The binder covers a surface of a plasmid stabilization protein from Flavobacteriales, formed by the N-terminal strand, two helical stretches, and a short piece of loop and strand further along the chain. Nonpolar side chains lie there among acidic and basic ones.

Target: MKIVWEDRALSDLKNAISFIKLQSPKNAEMVLEKLIKLSESLSNMPYKFPKEPVYNRENIRFVTKWSFKIIYQVENEMIIILRIFSIHQNPDKILE

Starting antibody Fv: VH: EVQLVQSGAEVKKPGESLKISCKGSGYLFLIYKIGWVRQMPGKGLEWMGDIYIIRSETTYSEKFKVQVTISADKSISTAYLQWSSLKASDTAMYYCARTGPAIIRKLEGVIQYWGQGTLVTVSS VL: DIVMTQTPLSLSVTPGQPASISCRSSQSLLDSYGDTFLHWYLQKPGQSPQLLIYKVSNRASGVPDRFSGSGSGTDFTLKISRVEAEDVGVYYCSQSRTSPITFGQGTKVEIK

The predicted pose of the binder on its target:
């Protein structure tokens, strides 16, 4: 399966990394690498992780790493990364 | 503010080795591909290959596959093009090129930024 | 490898007149998701190439609207509605539908 990111997810990633980079450039690089590798692993058994409850669709799933919730959609032969969402935010902002 | 800054011009003899560099700044270096494009004197553009930085995954045009090595050093945001034994026919301008983010399908292979070029002259 | 063929290879244009460059690919550049990976680059004299148009018809940032692209499948056209002196250089079409990326031969545009 091919892994692709929507523009919003890329923007989410850039914002998260920029914030971490202010505190520790080394941690920012490590977080960036791990989040990218995690997203690439989703092609293996993509329905393994739970359904995302705000979207409430069988083909929209999420995985958590650190304080980040990676929200993705399984569609056709793709994994589409929709959001990199902070678990401390109001869940209703997921769709914004 | 995205910049690709290449190493300076090179004058070499046949049989010598050479490694030229391309330093990226102003963007998240790891999530992009850096490619190399050859332009022989008075000729058009030829894609040589690229590297996806975070995976260290290289792809070569068949013409260049055994002639050059593409690599990168993540710690200094730098990609390299390297010859083990130069030939006179390697005389050309060499550009590094950054495509859209490798994770964005709809920008696959769109070259958004180009380096200033490195002129390589190989003569006896 | 996908072969990209440009015509003409050279254009001499009176300032203010339109110009048109054709590019043909040996295979369709349309992918299964509806995107067509045909791009145009301009190399002005003594400069690096620069992105002009991507995915057939999308102008890159800062590119004037006198540049437009069209086409589908294997046939594509770049148009300059009114050629200006700053438009001189070599225009290349390129495909990224399949690896490796390939370029057309280039079209040299000059002012007569």
């Amino acid at each position: 399966m091919k892994i692709v990111w929507e523009d919003r997810a890329l923007s989410d990633l850039k914002n998260a990394i920029s914030f971490i980079k202010l505190q520790s450039p080394k941690n920012a690089e490590m977080v960036l690498e791990k989040l990218i590798k995690l997203s690439e692993s989703l092609s293996n058994m993509p329905y393994k992780f739970p359904k995302e409850p705000v979207y409430n669709r069988e083909n929209i799933r999420f995985v958590t790493k650190w304080s980040f919730k990676i929200i993705y959609q399984v569609e056709n032969e793709m994994i589409i990364i929709l959001r990199i969402f902070s678990i401390h935010q109001n869940p209703d902002k997921i769709l914004e | 503010e995205v910049q690709l800054v290449q190493s300076g011009a090179e004058v070499k003899k046949p049989g010598e080795s050479l490694k030229i560099s391309c330093k990226g700044s102003g963007y998240l270096f790891l999530i992009y591909k850096i490619g190399w494009v050859r332009q022989m004197p008075g000729k058009g553009l030829e894609w040589m290959g690229d590297i996806y930085i975070i995976r260290s995954e290289t792809t070569y045009s068949e013409k260049f596959k055994v002639q050059v090595t593409i690599s990168a050093d993540k710690s200094i945001s730098t990609a390299y093009l390297q010859w083990s034994s130069l030939k006179a026919s390697d005389t050309a301008m060499y550009y590094c090129a950054r495509t859209g983010p490798a994770i964005i399908r709809k920008l696959e292979g769109v070259i958004q930024y180009w380096g200033q070029g490195t002129l390589v002259t190989v003569s006896s | 490898d996908i072969v990209m063929t440009q015509t003409p290879l050279s254009l001499s244009v009176t300032p203010g007149q339109p110009a048109s460059i054709s590019c043909r690919s040996s295979q369709s550049l349309l992918d299964s998701y509806g995107d067509t990976f045909l791009h145009w680059y301009l190399q002005k004299p003594g400069q690096s190439p620069q992105l002009l148009i991507y995915k057939v018809s999308n102008r890159a940032s800062g590119v004037p609207d006198r540049f437009s692209g069209s086409g589908s499948g294997t046939d594509f056209t770049l148009k300059i509605s009114r050629v200006e002196a700053e438009d001189v250089g070599v225009y290349y079409c390129s495909q990224s539908r399949t690896s490796p990326i390939t370029f057309g031969q280039g079209t040299k545009v000059e002012i007569k």

All structures and binding outcomes here are computational predictions, not measurements. H: and L: mark the binder's heavy and light chains, each numbered sequentially, and target residues carry no prefix. Each step is compared with the baseline, the best design up to that point.

## Step 1

What does H:Ile103Tyr, which puts an aromatic ring into CDR-H3, do? It is expected to hurt. Neither the starting design nor the variant can be placed reliably on the target, so no contact explains this.

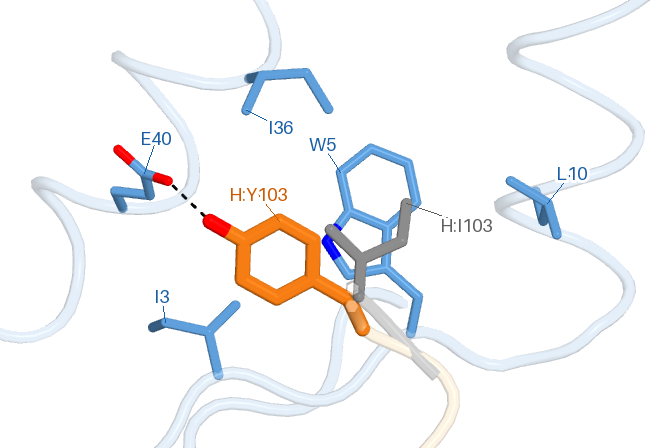
H:Ile103Tyr, with the old side chain gray, the new one orange, and target residues including Trp5 and Leu10 blue. Each close-up shows one of several predicted models, with close polar atoms joined by dashes; the text counts only contacts that most of the models share.

## Step 2

How does H:Tyr32Ala in CDR-H1 fare? The variant is a poorer predicted binder. A ring and its hydroxyl give way to a methyl group, but their partners, if any, are uncertain.

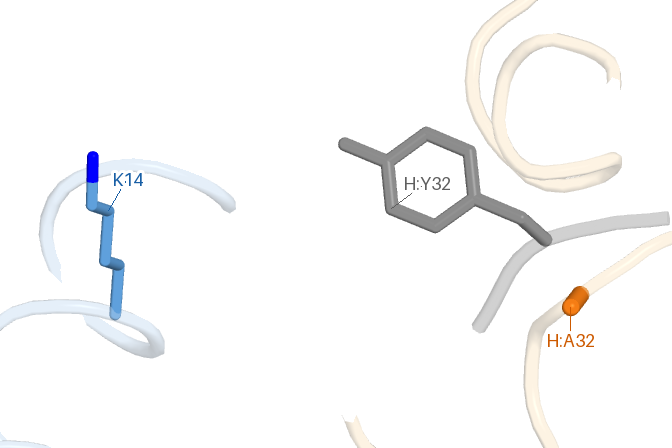
H:Tyr32Ala with target Lys14.

## Step 3

What follows from H:Ile103Asp + H:Lys106Glu in CDR-H3? The calculation disfavors the pair. The loop becomes much more negative, but its placement is unresolved and neither swap can be blamed alone.

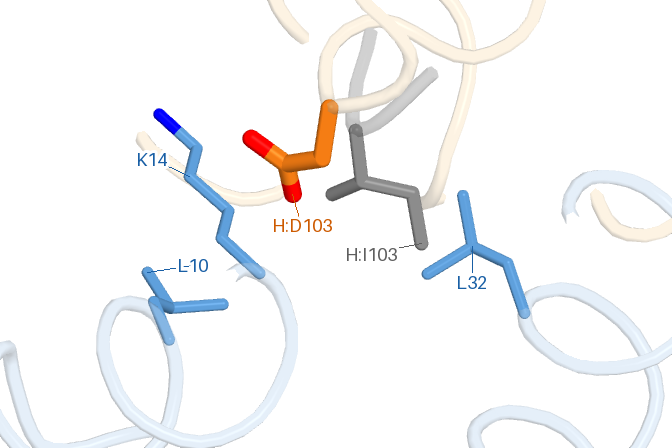
H:Ile103Asp with target Leu10, Lys14 and Leu32, the old binder overlaid on the new pose.

## Step 4

Does CDR-L1 suit an acid, as in L:Tyr33Glu? This swap is predicted to be deleterious. A flexible carboxylate replaces the ring, with no dependable complex to show why that matters.

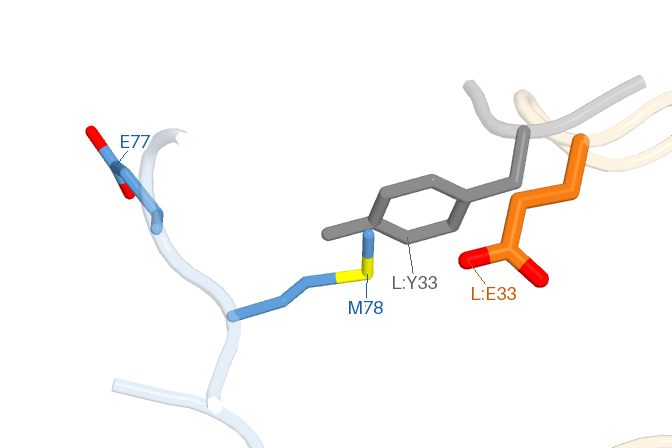
L:Tyr33Glu with target Glu77 and Met78.

## Step 5

What about a small nonpolar residue there, L:Tyr33Val? It is predicted to be roughly neutral, and the baseline stays. The ring seems dispensable at this stage, although the binding mode is still unclear.

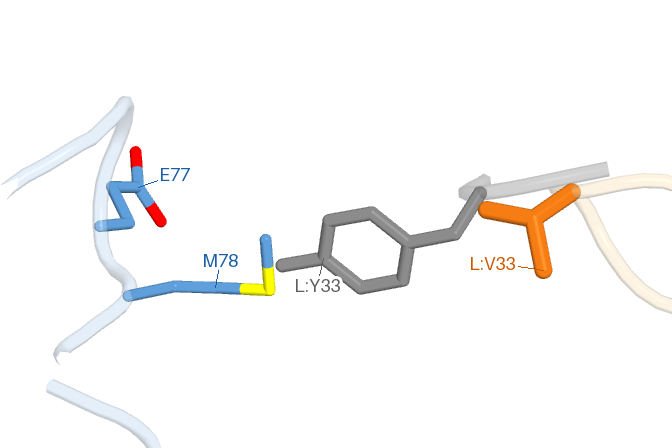
L:Tyr33Val with target Glu77 and Met78.

## Step 6

How does CDR-H2 respond to H:Ile54Ser? The variant is inferior by the score. Serine offers less nonpolar surface to bury, a possible cause that these uncertain structures cannot confirm.

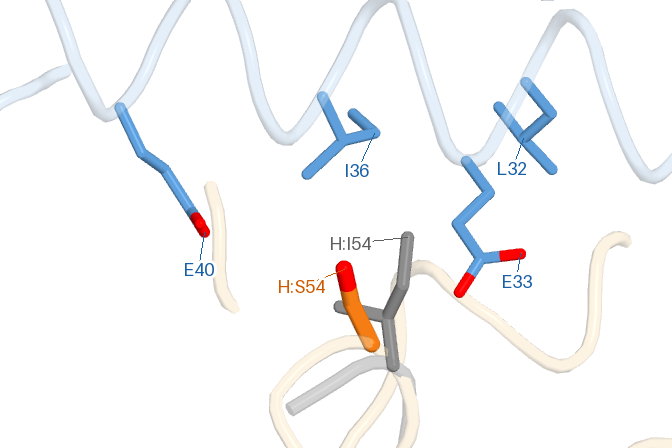
H:Ile54Ser with target Leu32, Glu33, Ile36 and Glu40.

## Step 7

What does the added bulk of H:Leu30Tyr do in CDR-H1? It is expected to hurt. Tyrosine is longer and flatter than leucine, but there is no trustworthy view of how either fits.

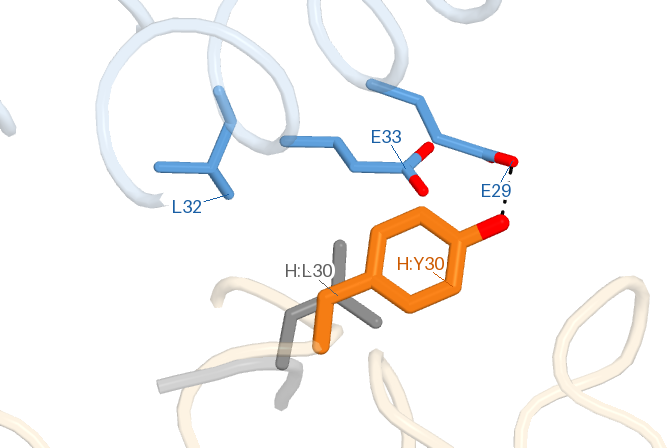
H:Leu30Tyr with target Glu29, Leu32 and Glu33.

## Step 8

And a polar amide at that position, H:Leu30Gln? This too is disfavored by the calculation. The two results suggest a preference for an aliphatic side chain, though the contacts remain unknown.

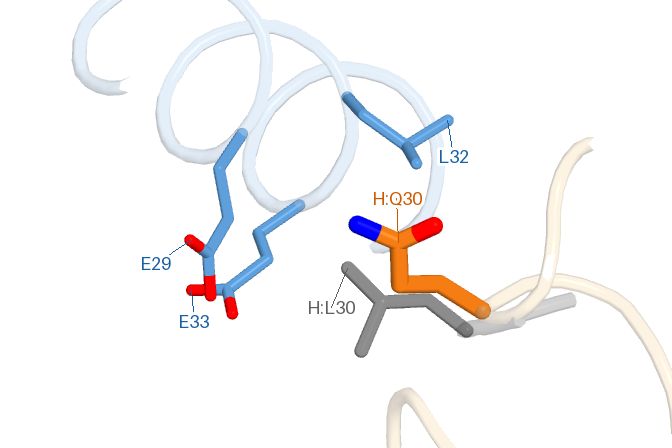
H:Leu30Gln with target Glu29, Leu32 and Glu33.

## Step 9

How does a shorter acid, L:Tyr33Asp, do in CDR-L1? It gives a poorer predicted binder. Both acids lose ground where valine does not, so negative charge may be the problem, an inference without a settled structure behind it.

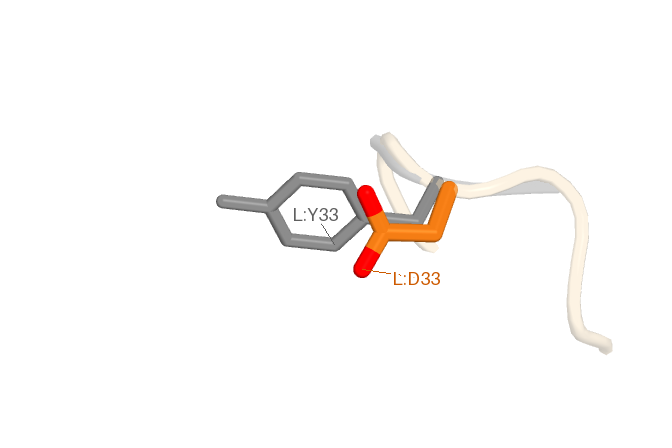
L:Tyr33Asp, the old binder overlaid on the new pose, with no target residue near enough to draw.

## Step 10

What comes of H:Arg55Gly in CDR-H2? The swap is predicted to be deleterious. It removes a positive charge and loosens the backbone, and the poorly defined complex cannot separate these effects.

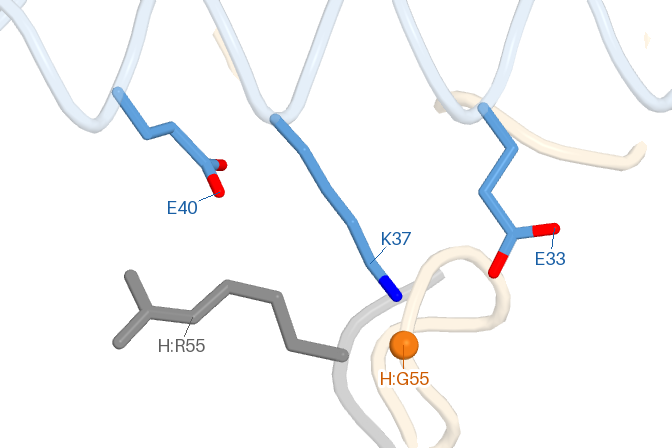
H:Arg55Gly with target Glu33, Lys37 and Glu40.

## Step 11

Where does H:Leu28Gln in CDR-H1 leave the design? It is inferior by the score, so the starting design remains the baseline. Glutamine adds polarity at similar size, but no reliable contacts account for the loss.

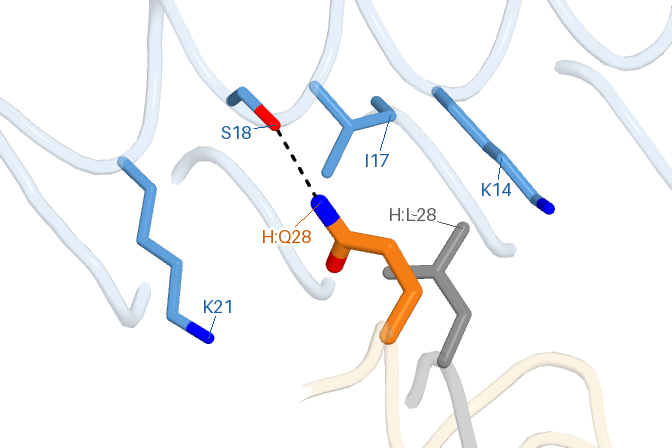
H:Leu28Gln with target Lys14, Ile17, Ser18 and Lys21.

## Step 12

What happens with H:Ile104Tyr in CDR-H3? The variant is a far better predicted binder and becomes the baseline. The antibody now takes up a defined position, with H:Tyr104 hydrogen bonding to target Asp7 and resting against Asp7 and Leu10. Tyrosine plausibly suits this spot because it offers both a ring for nonpolar packing and a hydroxyl for an acid, whereas isoleucine's side chain cannot hydrogen bond.

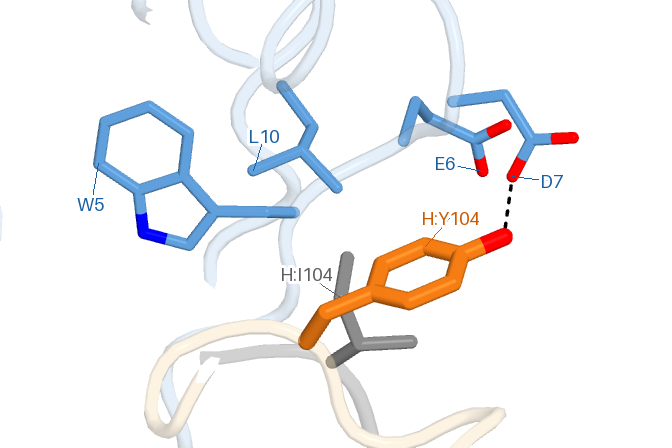
H:Ile104Tyr with target Trp5, Glu6, Asp7 and Leu10.

## Step 13

How does the new baseline take H:Tyr32Gln + H:Ile54Thr, in CDR-H1 and CDR-H2? The calculation strongly disfavors the pair. In the baseline, H:Tyr32 hydrogen bonds to target Lys14, and H:Ile54 lies against target Leu32 and Glu33. With the smaller polar replacements, the complex is no longer well defined. Disturbing either contact, or both, could be responsible.

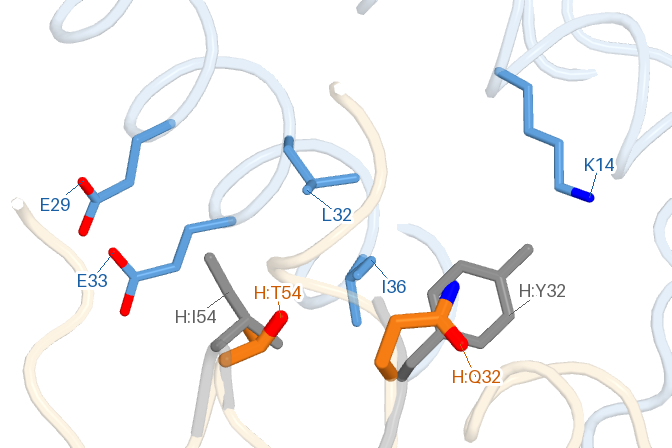
H:Tyr32Gln + H:Ile54Thr overlaid on the earlier design's pose, with target residues including Lys14, Leu32 and Glu33.

## Step 14

What do two phenylalanines, H:Leu30Phe + H:Tyr104Phe, bring? They are expected to hurt greatly. Beforehand, H:Leu30 touches target Glu29 and Leu32 while H:Tyr104 bonds to Asp7, and afterward the placement is uncertain. The missing hydroxyl is a tempting explanation, but a ring at H:30 is also disfavored in step 7, so the cause stays open.

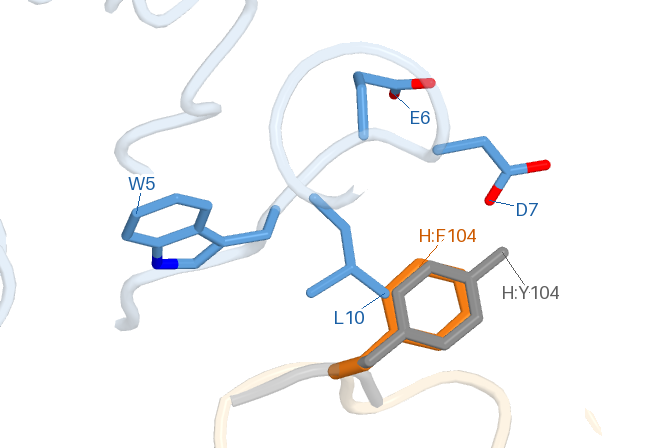
H:Tyr104Phe with target Trp5, Glu6, Asp7 and Leu10.

## Step 15

What is the effect of H:Ile103Glu in CDR-H3? The result is a far poorer predicted binder. The isoleucine sits against target Trp5 and Leu10, whereas the glutamate variant finds no clear binding mode. Burying a charge against those nonpolar side chains is probably costly.

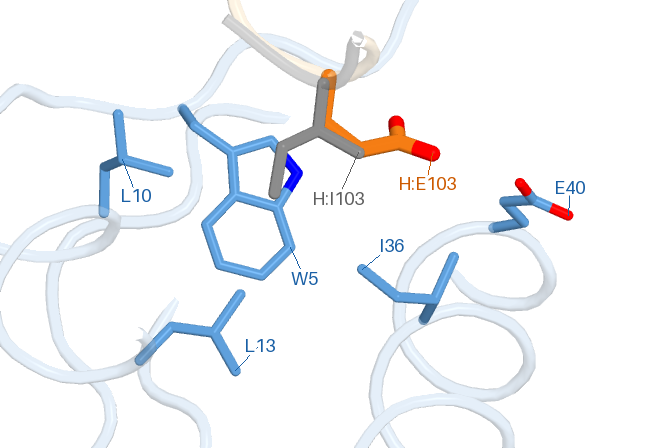
H:Ile103Glu with target residues including Trp5, Leu10 and Glu40.

## Step 16

How does H:Tyr104Val compare with the baseline? It is far inferior by the score. The defined arrangement in which tyrosine meets target Asp7 and Leu10 disappears. Like the original isoleucine, valine is branched and nonpolar, and it likely lacks both the reach and the hydrogen bond donor for this site.

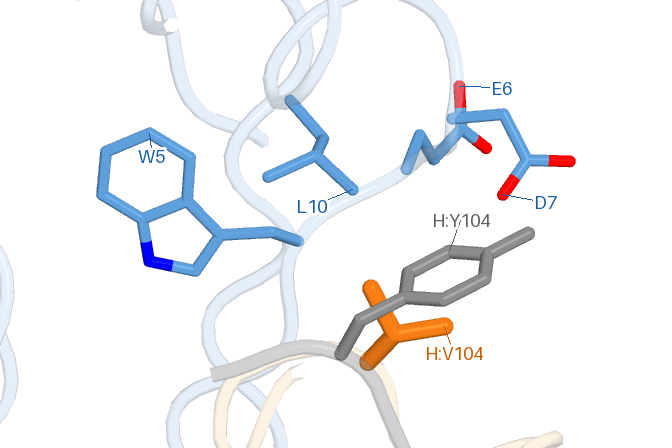
H:Tyr104Val with target Trp5, Glu6, Asp7 and Leu10.

## Step 17

Does moving a methyl branch in CDR-H1, H:Ile31Leu, matter? The swap is predicted to be beneficial and joins H:Tyr104 in the baseline. Both isomers touch target Lys14 and Leu32, so the local contacts do not explain the gain.

Elsewhere, H:Tyr52 gains a hydrogen bond to Glu40, and H:Ile54 trades Leu32 for Ile36 and Lys37. H:Leu30 also leaves Leu32, and H:Lys74 loses a salt bridge to Glu29. The altered shape may let the loops settle differently along this helix.

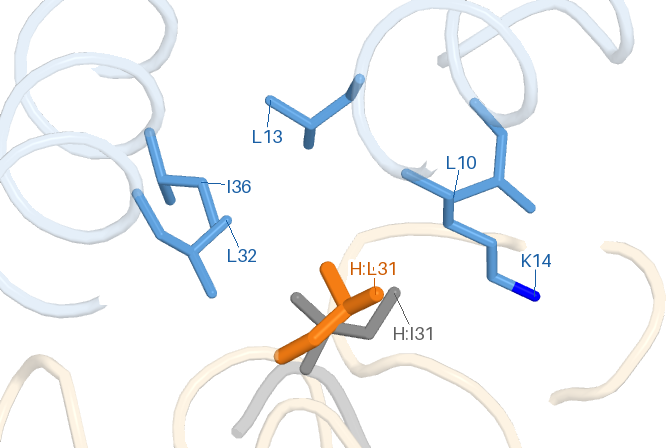
H:Ile31Leu with target residues including Lys14, Leu32 and Ile36.

## Step 18

What results from H:Leu31Ile + H:Thr99Ile, a reversion paired with a CDR-H3 swap? The calculation favors it, and both swaps are kept. H:31 now meets target Leu32 and Ile36 instead of Lys14 and Leu32, while H:99 makes no lasting target contact before or after. H:Leu28 gains Leu13, H:Leu30 regains Leu32, and H:Ile103 forms a backbone-to-backbone hydrogen bond with Trp5. Lost are the contacts of H:Tyr52 with Glu40, H:Ile54 with Lys37, and H:Ile103 with Leu10.

Only H:Thr99Ile separates this design from that of step 12, which it also surpasses. That swap therefore appears to help indirectly, perhaps by shaping CDR-H3. Its pairing with H:Leu31 is untested.

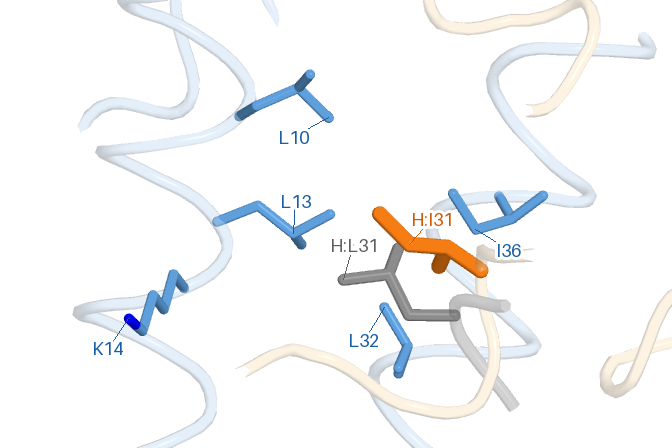
H:Leu31Ile with target residues including Lys14, Leu32 and Ile36.

## The final design

The best design overall comes from step 18 and differs from the start by H:Thr99Ile + H:Ile104Tyr. It is a far better predicted binder, although its modelled interface carries only moderate confidence.

Final sequence: VH: EVQLVQSGAEVKKPGESLKISCKGSGYLFLIYKIGWVRQMPGKGLEWMGDIYIIRSETTYSEKFKVQVTISADKSISTAYLQWSSLKASDTAMYYCARIGPAIYRKLEGVIQYWGQGTLVTVSS VL: DIVMTQTPLSLSVTPGQPASISCRSSQSLLDSYGDTFLHWYLQKPGQSPQLLIYKVSNRASGVPDRFSGSGSGTDFTLKISRVEAEDVGVYYCSQSRTSPITFGQGTKVEIK

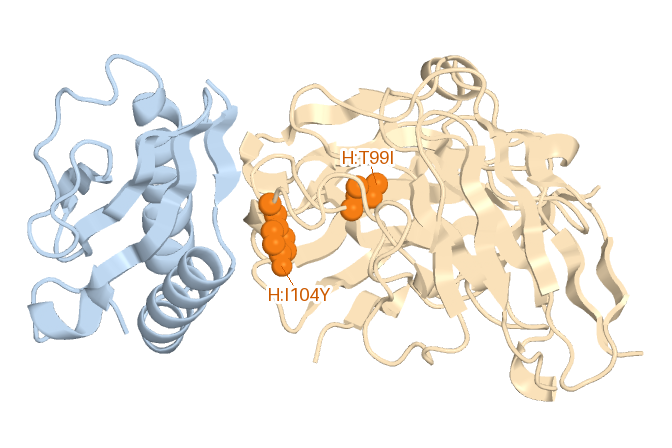
The final complex, with the target pale blue, the binder pale orange, and side chains that differ from the start as orange spheres.

## What this target wants

The predictions most clearly favor tyrosine at H:104, against target Asp7 and Leu10. They also favor isoleucine at H:103, beside Trp5, and at H:99, without steady target contact. Across the helices they prefer aliphatic side chains at H:28, H:30, H:31 and H:54, along with tyrosine at H:32.

Complementary charges complete the modelled interface: H:Arg55 with Glu40, framework H:Lys74 with Glu33, H:Lys106 with Asp7, and H:Glu108 with Lys2. Of these, only H:Arg55 is tested alone.

The calculation argues against acids at H:103 or at L:33, whose tyrosine ends up against target Lys2 and Met78. It also disfavors tyrosine at H:30 or H:103, polar replacements at H:28, H:30 or H:54, stripping the side chain from H:32 or H:55, and valine or isoleucine at H:104.